User: How does a nanobody grip an exposed strand flanked by charged loops, where greasy side chains sit among acids and arginines? The target is aegerolysin from Enhydrobacter aerosaccus.

Target sequence: MTAPVAFADDWADFELHNGSNFTIVSFTTNEGDGWSSNWLGRDRLEPGAAIEMRFSDRKGPCDVQFRVTASDGYKYEYTGNFCRIQNLYVYDKSIKWD

Starting nanobody: QVQLVESGGGLVQPGGSLRLSCAASGIILSIYTAGWYRQAPGKQRELVARSPNEYISLYADSVKGRFTISRDNDKSTVYLQMNSLKPEDTAVYYCNIVKTDSNYNIIEESWGQGTQVTVSS

Folding the sequences together gives this model.
């Protein structure tokens, strides 16, 4: 059985999971023109919580820098494939995705 | 001056659907971030859905796949389509809009008065 795959230009919907012991306070991206505003705004993602992210008519580069900031000031900075990500898991001092 | 008026709440059976509307008079909605929040008795107000811009929407895990935020900029109205409603969705639902400057600082924020949604068990 084959799982669906995201095409290169369309960003996939995904879920952000906070598997860390800290509150997530920001999620931002950089597509080459600087860091975005905080997608969470003033909202916070508490330990153990998750948030679904959906995109409408969003095409762009698939490999995108992203930054997650935790309540203790720690910053996770990675490049991910936003055309294929289904889940993004934040742990203490690491991020994994599938 | 921005005024937000929610409507569309009511009493519905589990599995039912409701569509909430938030009329945002006096603004050009396309330059605002919109959101829906809810507060159940004895609980803190929580995020339900947020539309930071016209391309992205975010949803609390508890409403994943069931709720959709949308907007009609010509009518300055924000919507929340709620499907597959559960008793746990019972709350007062509040519309929120935010305007930011070019550096993304919040310069204006408004809340509606709320609309009651009750899902009978």

Expert: It has to satisfy backbone hydrogen bonds, cover nonpolar surface and match charges all at once. Every structure and binding effect here is a model's prediction, with no assay behind it. Numbering is sequential along each chain, not by an antibody scheme.

User: The first trial is Ile106Val in the binder's CDR3, where isoleucine just grazes target Arg42. What happens?

Expert: The modelled interface probably deteriorates, so the start remains the working design. Valine makes no lasting contact, though so marginal a loss explains little.

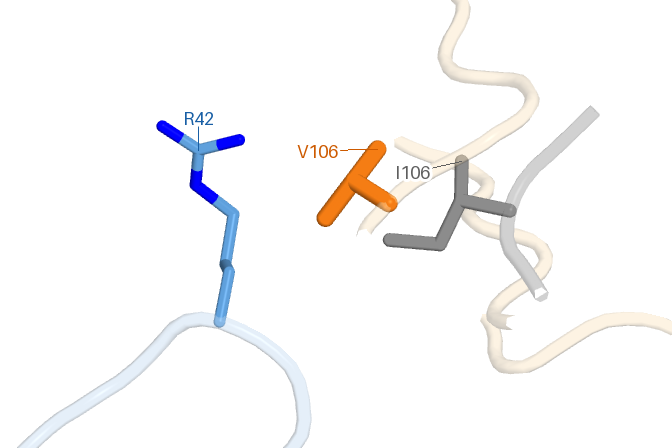
Binder Ile106Val beside target Arg42, with the old side chain gray, the new one orange and target residues blue. Throughout, dashed lines are the polar contacts of just the one model drawn; a bond that most other predictions lack is treated as absent in the text.

User: What about Leu58Tyr in CDR2? The leucine nestles against target Trp39, Ile51 and Met53.

Expert: It is predicted to weaken binding greatly, and no reliable binding arrangement emerges. A long, polar-tipped ring may not fit this nonpolar patch.

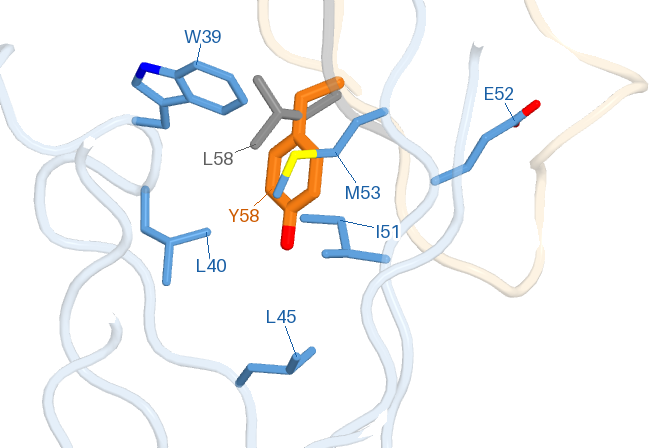
Leu58Tyr, overlaid on the earlier pose, with target Trp39, Ile51 and Met53.

User: Next door, Tyr59 pairs its backbone with target Glu52 and lies against Glu52 and Arg54. How does Tyr59Trp fare?

Expert: The modelled interface deteriorates sharply, leaving the nanobody's placement uncertain. The larger indole may sit poorly against those charged side chains.

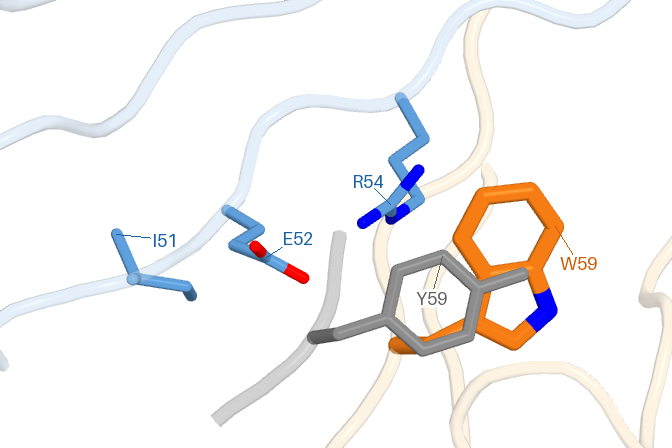
Tyr59Trp with target Ile51, Glu52 and Arg54.

User: And Ile56Ser in CDR2, where isoleucine rests on target Trp39 and Phe55?

Expert: This is predicted to diminish binding. Serine reaches both residues, but being small and polar, it presumably covers them less well.

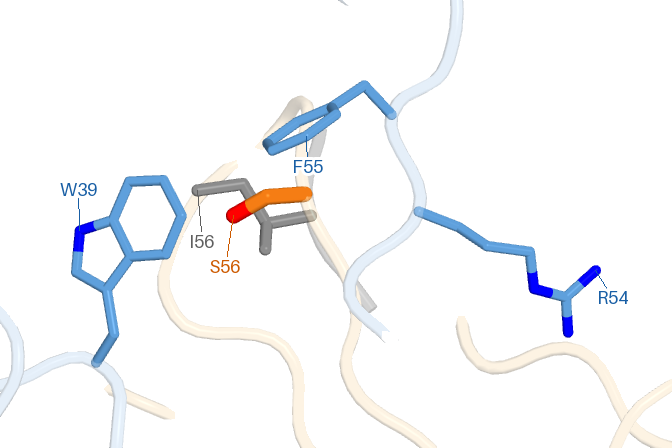
Ile56Ser with target Trp39, Arg54 and Phe55.

User: What does Tyr59Leu do, replacing the ring that lies on target Glu52 and Arg54?

Expert: It is predicted to weaken binding severely, with no dependable docking. Since tryptophan also fares badly, tyrosine's particular shape, and perhaps its hydroxyl, seems to matter.

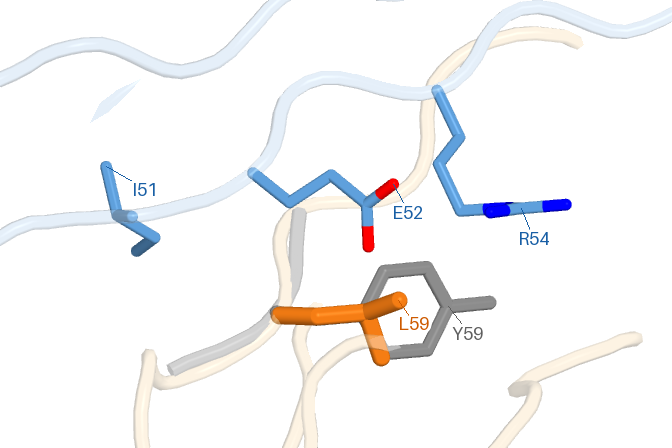
Tyr59Leu with target Ile51, Glu52 and Arg54.

User: Leu58Ala trims the side chain touching target Trp39, Ile51 and Met53. What follows?

Expert: The modelled interface deteriorates greatly, and the complex is poorly defined. Alanine probably underfills a space that tyrosine overfills, suggesting a close fit for leucine.

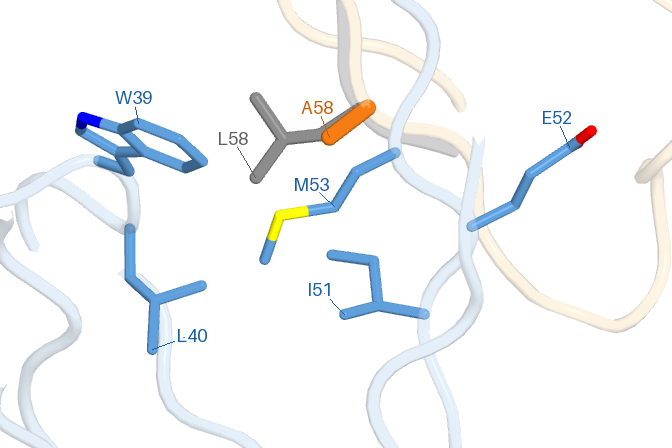
Leu58Ala, overlaid on the earlier pose, with target Trp39, Ile51 and Met53.

User: Suppose Tyr59Leu, at target Glu52 and Arg54, comes with Ile106Trp, at the fringe by target Arg42?

Expert: The pair is predicted to diminish binding heavily, with no convincing placement. Tyr59Leu does that alone, so the tryptophan's own effect is unknown.

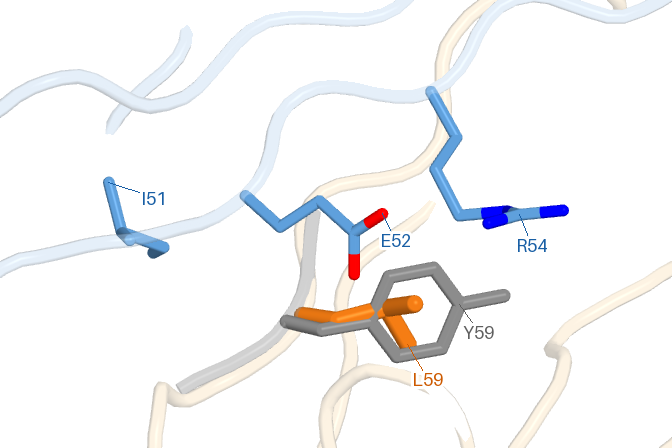
Tyr59Leu with target Ile51, Glu52 and Arg54.

User: How about Arg50Trp with Tyr104Thr? In CDR2, Arg50 forms a salt bridge with target Asp43, touches Leu40 and hydrogen-bonds to the Trp39 backbone. In CDR3, Tyr104 touches target Ser37.

Expert: Together they are predicted to weaken binding greatly, and no trustworthy complex forms. Losing the salt bridge is a plausible cause, but this trial cannot separate the mutations.

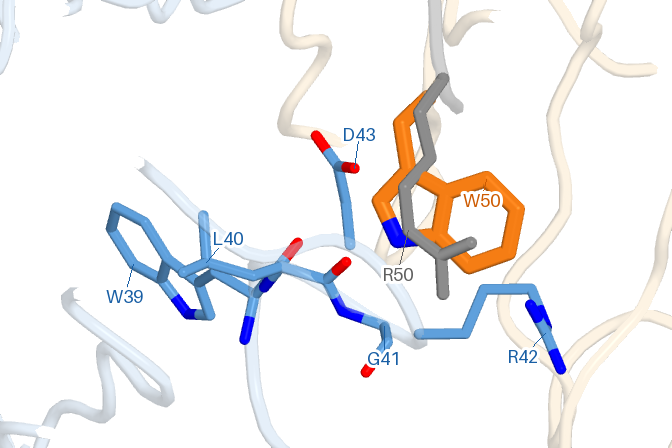
Arg50Trp with the target loop from Trp39 to Asp43.

User: Ile56Phe puts a ring where isoleucine meets target Trp39 and Phe55. What is the result?

Expert: The modelled interface deteriorates. Phenylalanine touches both, but binder Arg50 loses its hydrogen bond to the target Trp39 backbone. The extra bulk may nudge that loop.

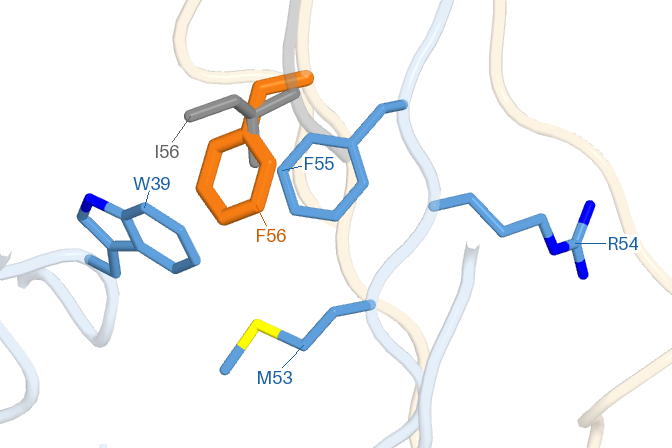
Ile56Phe with target Trp39, Met53, Arg54 and Phe55.

User: Glu109 in CDR3 forms a salt bridge with target Arg42. What about Glu109Gln?

Expert: It is predicted to diminish binding sharply, leaving the docking unresolved. Glutamine is nearly the same size but neutral, which points to the charge as what matters.

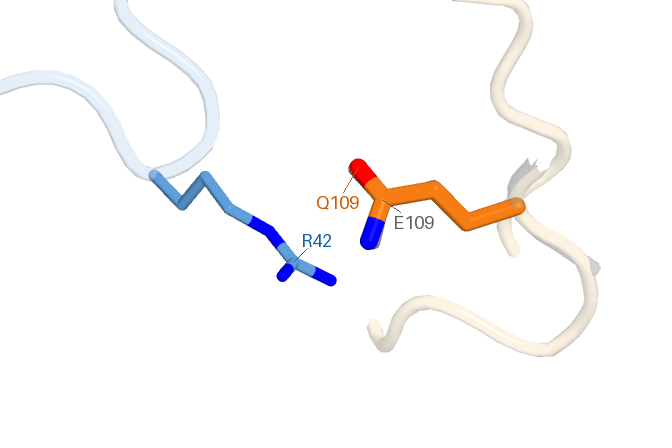
Glu109Gln, overlaid on the earlier pose, with target Arg42.

User: And Ser57Pro in CDR2, where serine pairs backbone to backbone with target Arg54?

Expert: The modelled interface deteriorates severely, with no credible bound arrangement. Proline lacks an amide hydrogen and restricts the backbone, so it likely disrupts the strand pairing.

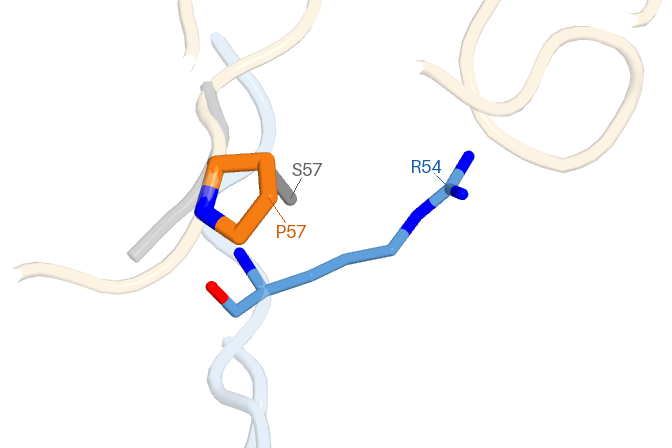
Ser57Pro, overlaid on the earlier pose, with target Arg54.

User: Ile106Gly removes the side chain that brushes target Arg42. What does that do?

Expert: It is predicted to strengthen binding, and this variant becomes the working design. Glycine, like valine, holds no stable contact, so contacts don't explain their difference. Added backbone freedom might help CDR3 settle.

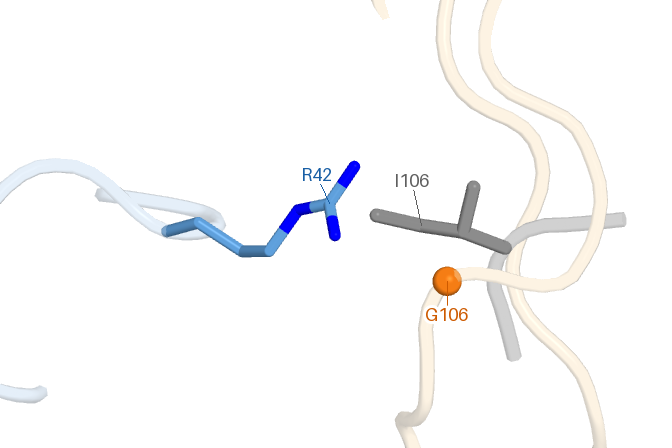
Ile106Gly beside target Arg42.

User: In that design, Pro52 in CDR2 leans on target Trp39. How does Pro52Leu do?

Expert: The modelled interface improves, and the mutation is carried forward. Leucine also meets Trp39, perhaps covering it more fully. That apparently outweighs binder Tyr59 no longer lying against target Glu52, and binder Gly65 losing its backbone hydrogen bond to that residue.

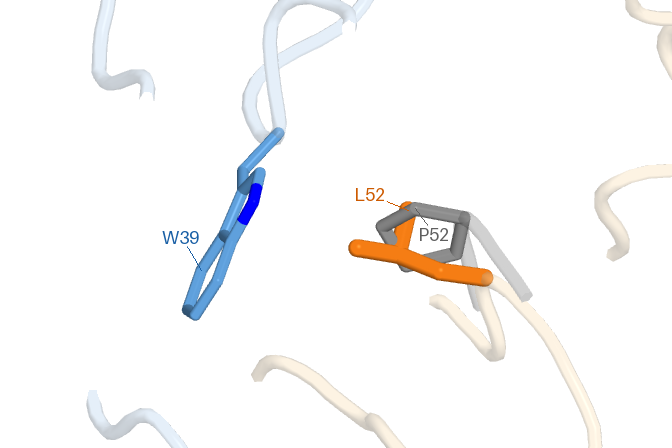
Pro52Leu with target Trp39.

User: What about Arg50Lys with Ser57Arg? Arg50 has its salt bridge to target Asp43, and Ser57 its backbone pairing with target Arg54.

Expert: The combination is predicted to weaken binding greatly. Lysine keeps the salt bridge and hydrogen-bonds to the target Leu40 backbone. Arginine keeps the pairing, touches target Arg54 and Ser56, and hydrogen-bonds to the latter. These contacts don't explain the loss. Repulsion from Arg54 might, but either mutation could be responsible.

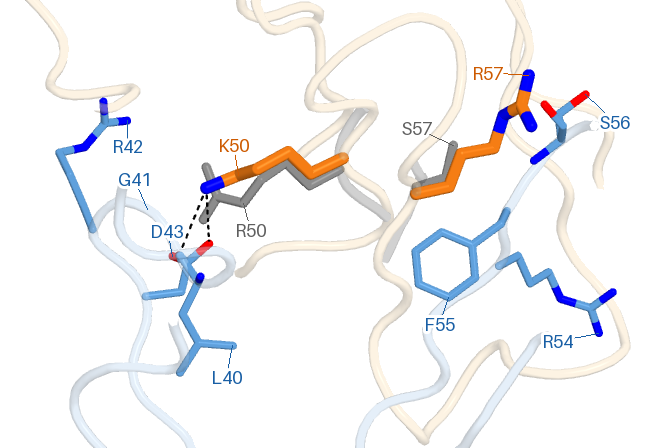
Ser57Arg and Arg50Lys with target Leu40 to Asp43 and Arg54 to Ser56.

User: And Leu52Ile with Tyr104Phe? Leu52 contacts target Trp39, while Tyr104 now rests on target Gly41.

Expert: Here the modelled interface deteriorates. Isoleucine still meets Trp39, and phenylalanine shifts to target Ser37 and Asn38. Either the altered branching or the displaced ring could be the cost.

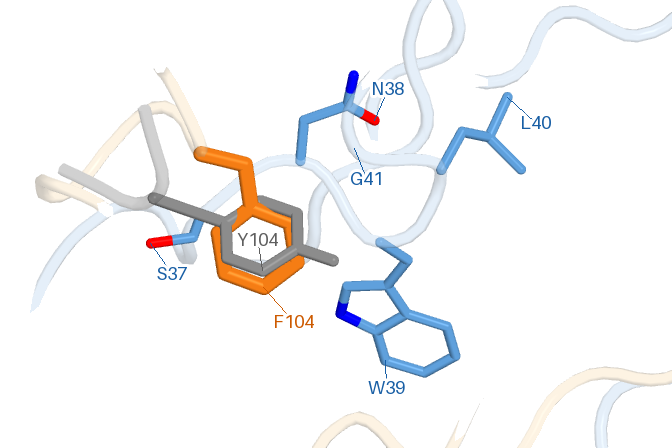
Tyr104Phe with the target stretch from Ser37 to Gly41.

User: How about Tyr55Gln with Tyr104Thr? In CDR2, Tyr55 pairs its backbone with target Ser56 and lies against Arg58. Tyr104 sits on target Gly41.

Expert: The pair is predicted to boost binding, and both join the working design. Glutamine keeps the old contacts and adds a hydrogen bond to the target Asp57 backbone, while threonine has no persistent partner. The new bond may help, though neither mutation is isolated. Threonine's acceptability here also casts suspicion on Arg50Trp in the earlier pairing.

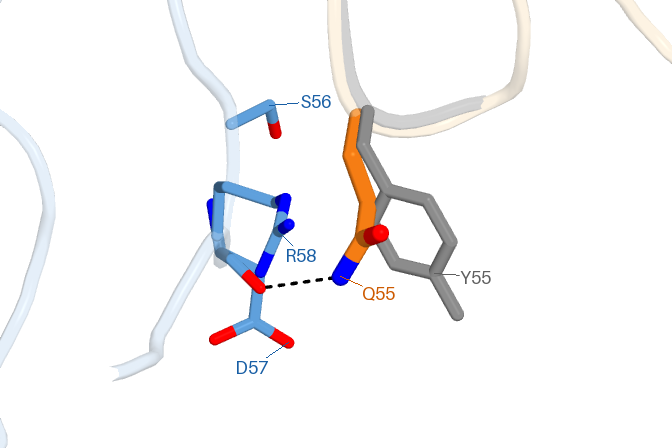
Tyr55Gln with target Ser56, Asp57 and Arg58.

User: What of Ile56Leu with Ser57Asn? Ile56 touches target Trp39 and Phe55. Ser57 pairs with target Arg54 and now makes a further hydrogen bond to its backbone.

Expert: This is predicted to diminish binding. Leucine adds contact with target Met53, while asparagine keeps only the backbone pairing. Binder Leu58 trades target Trp39 for Leu40, and binder Phe67 loses its backbone hydrogen bond to target Arg54. The strand may shift slightly, through either mutation.

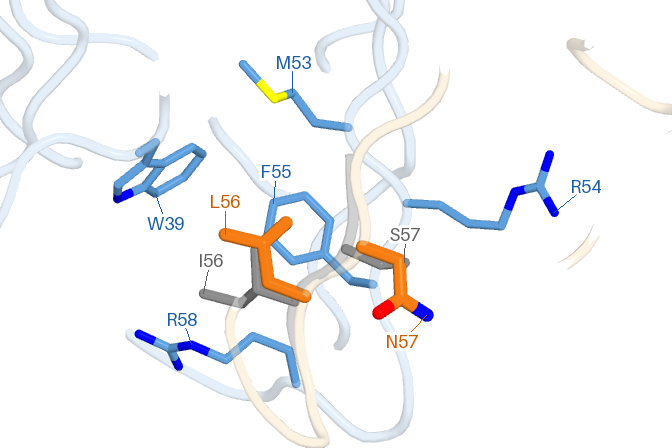
Ile56Leu and Ser57Asn with target Trp39, Met53, Arg54, Phe55 and Arg58.

User: Which design comes out best overall?

Expert: The one carrying Pro52Leu, Tyr55Gln, Tyr104Thr and Ile106Gly. It is predicted to strengthen binding greatly over the start, and its interface is modelled with confidence.

Final nanobody: QVQLVESGGGLVQPGGSLRLSCAASGIILSIYTAGWYRQAPGKQRELVARSLNEQISLYADSVKGRFTISRDNDKSTVYLQMNSLKPEDTAVYYCNIVKTDSNTNGIEESWGQGTQVTVSS

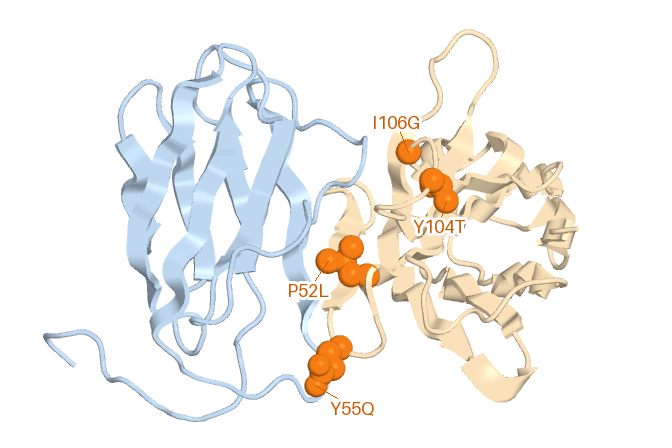
The final complex, with the target pale blue, the binder pale orange and side chains that differ from the start as orange spheres.

User: So what does this target want from a binder?

Expert: The predictions favor a CDR2 strand whose backbone at positions 55, 57 and 59 pairs with target Ser56, Arg54 and Glu52. Along it, they favor serine at 57, tyrosine at 59 and, less certainly, glutamine at 55. The nonpolar patch around target Trp39 suits medium aliphatic side chains, namely binder Leu52, Ile56 and Leu58.

Charges match on the neighbouring loop, where binder Arg50 meets target Asp43 and binder Glu109 meets target Arg42. Framework Tyr37 and Leu47 also contact target Asp43, and framework Lys64 pairs with target Glu15, though no trial tests these. Binder positions 104 and 106 can be small and need no lasting contact.

The predictions argue against proline in the paired strand, rings or very small residues at 56 and 58, replacing Tyr59 with tryptophan or leucine, and removing the charge of Glu109.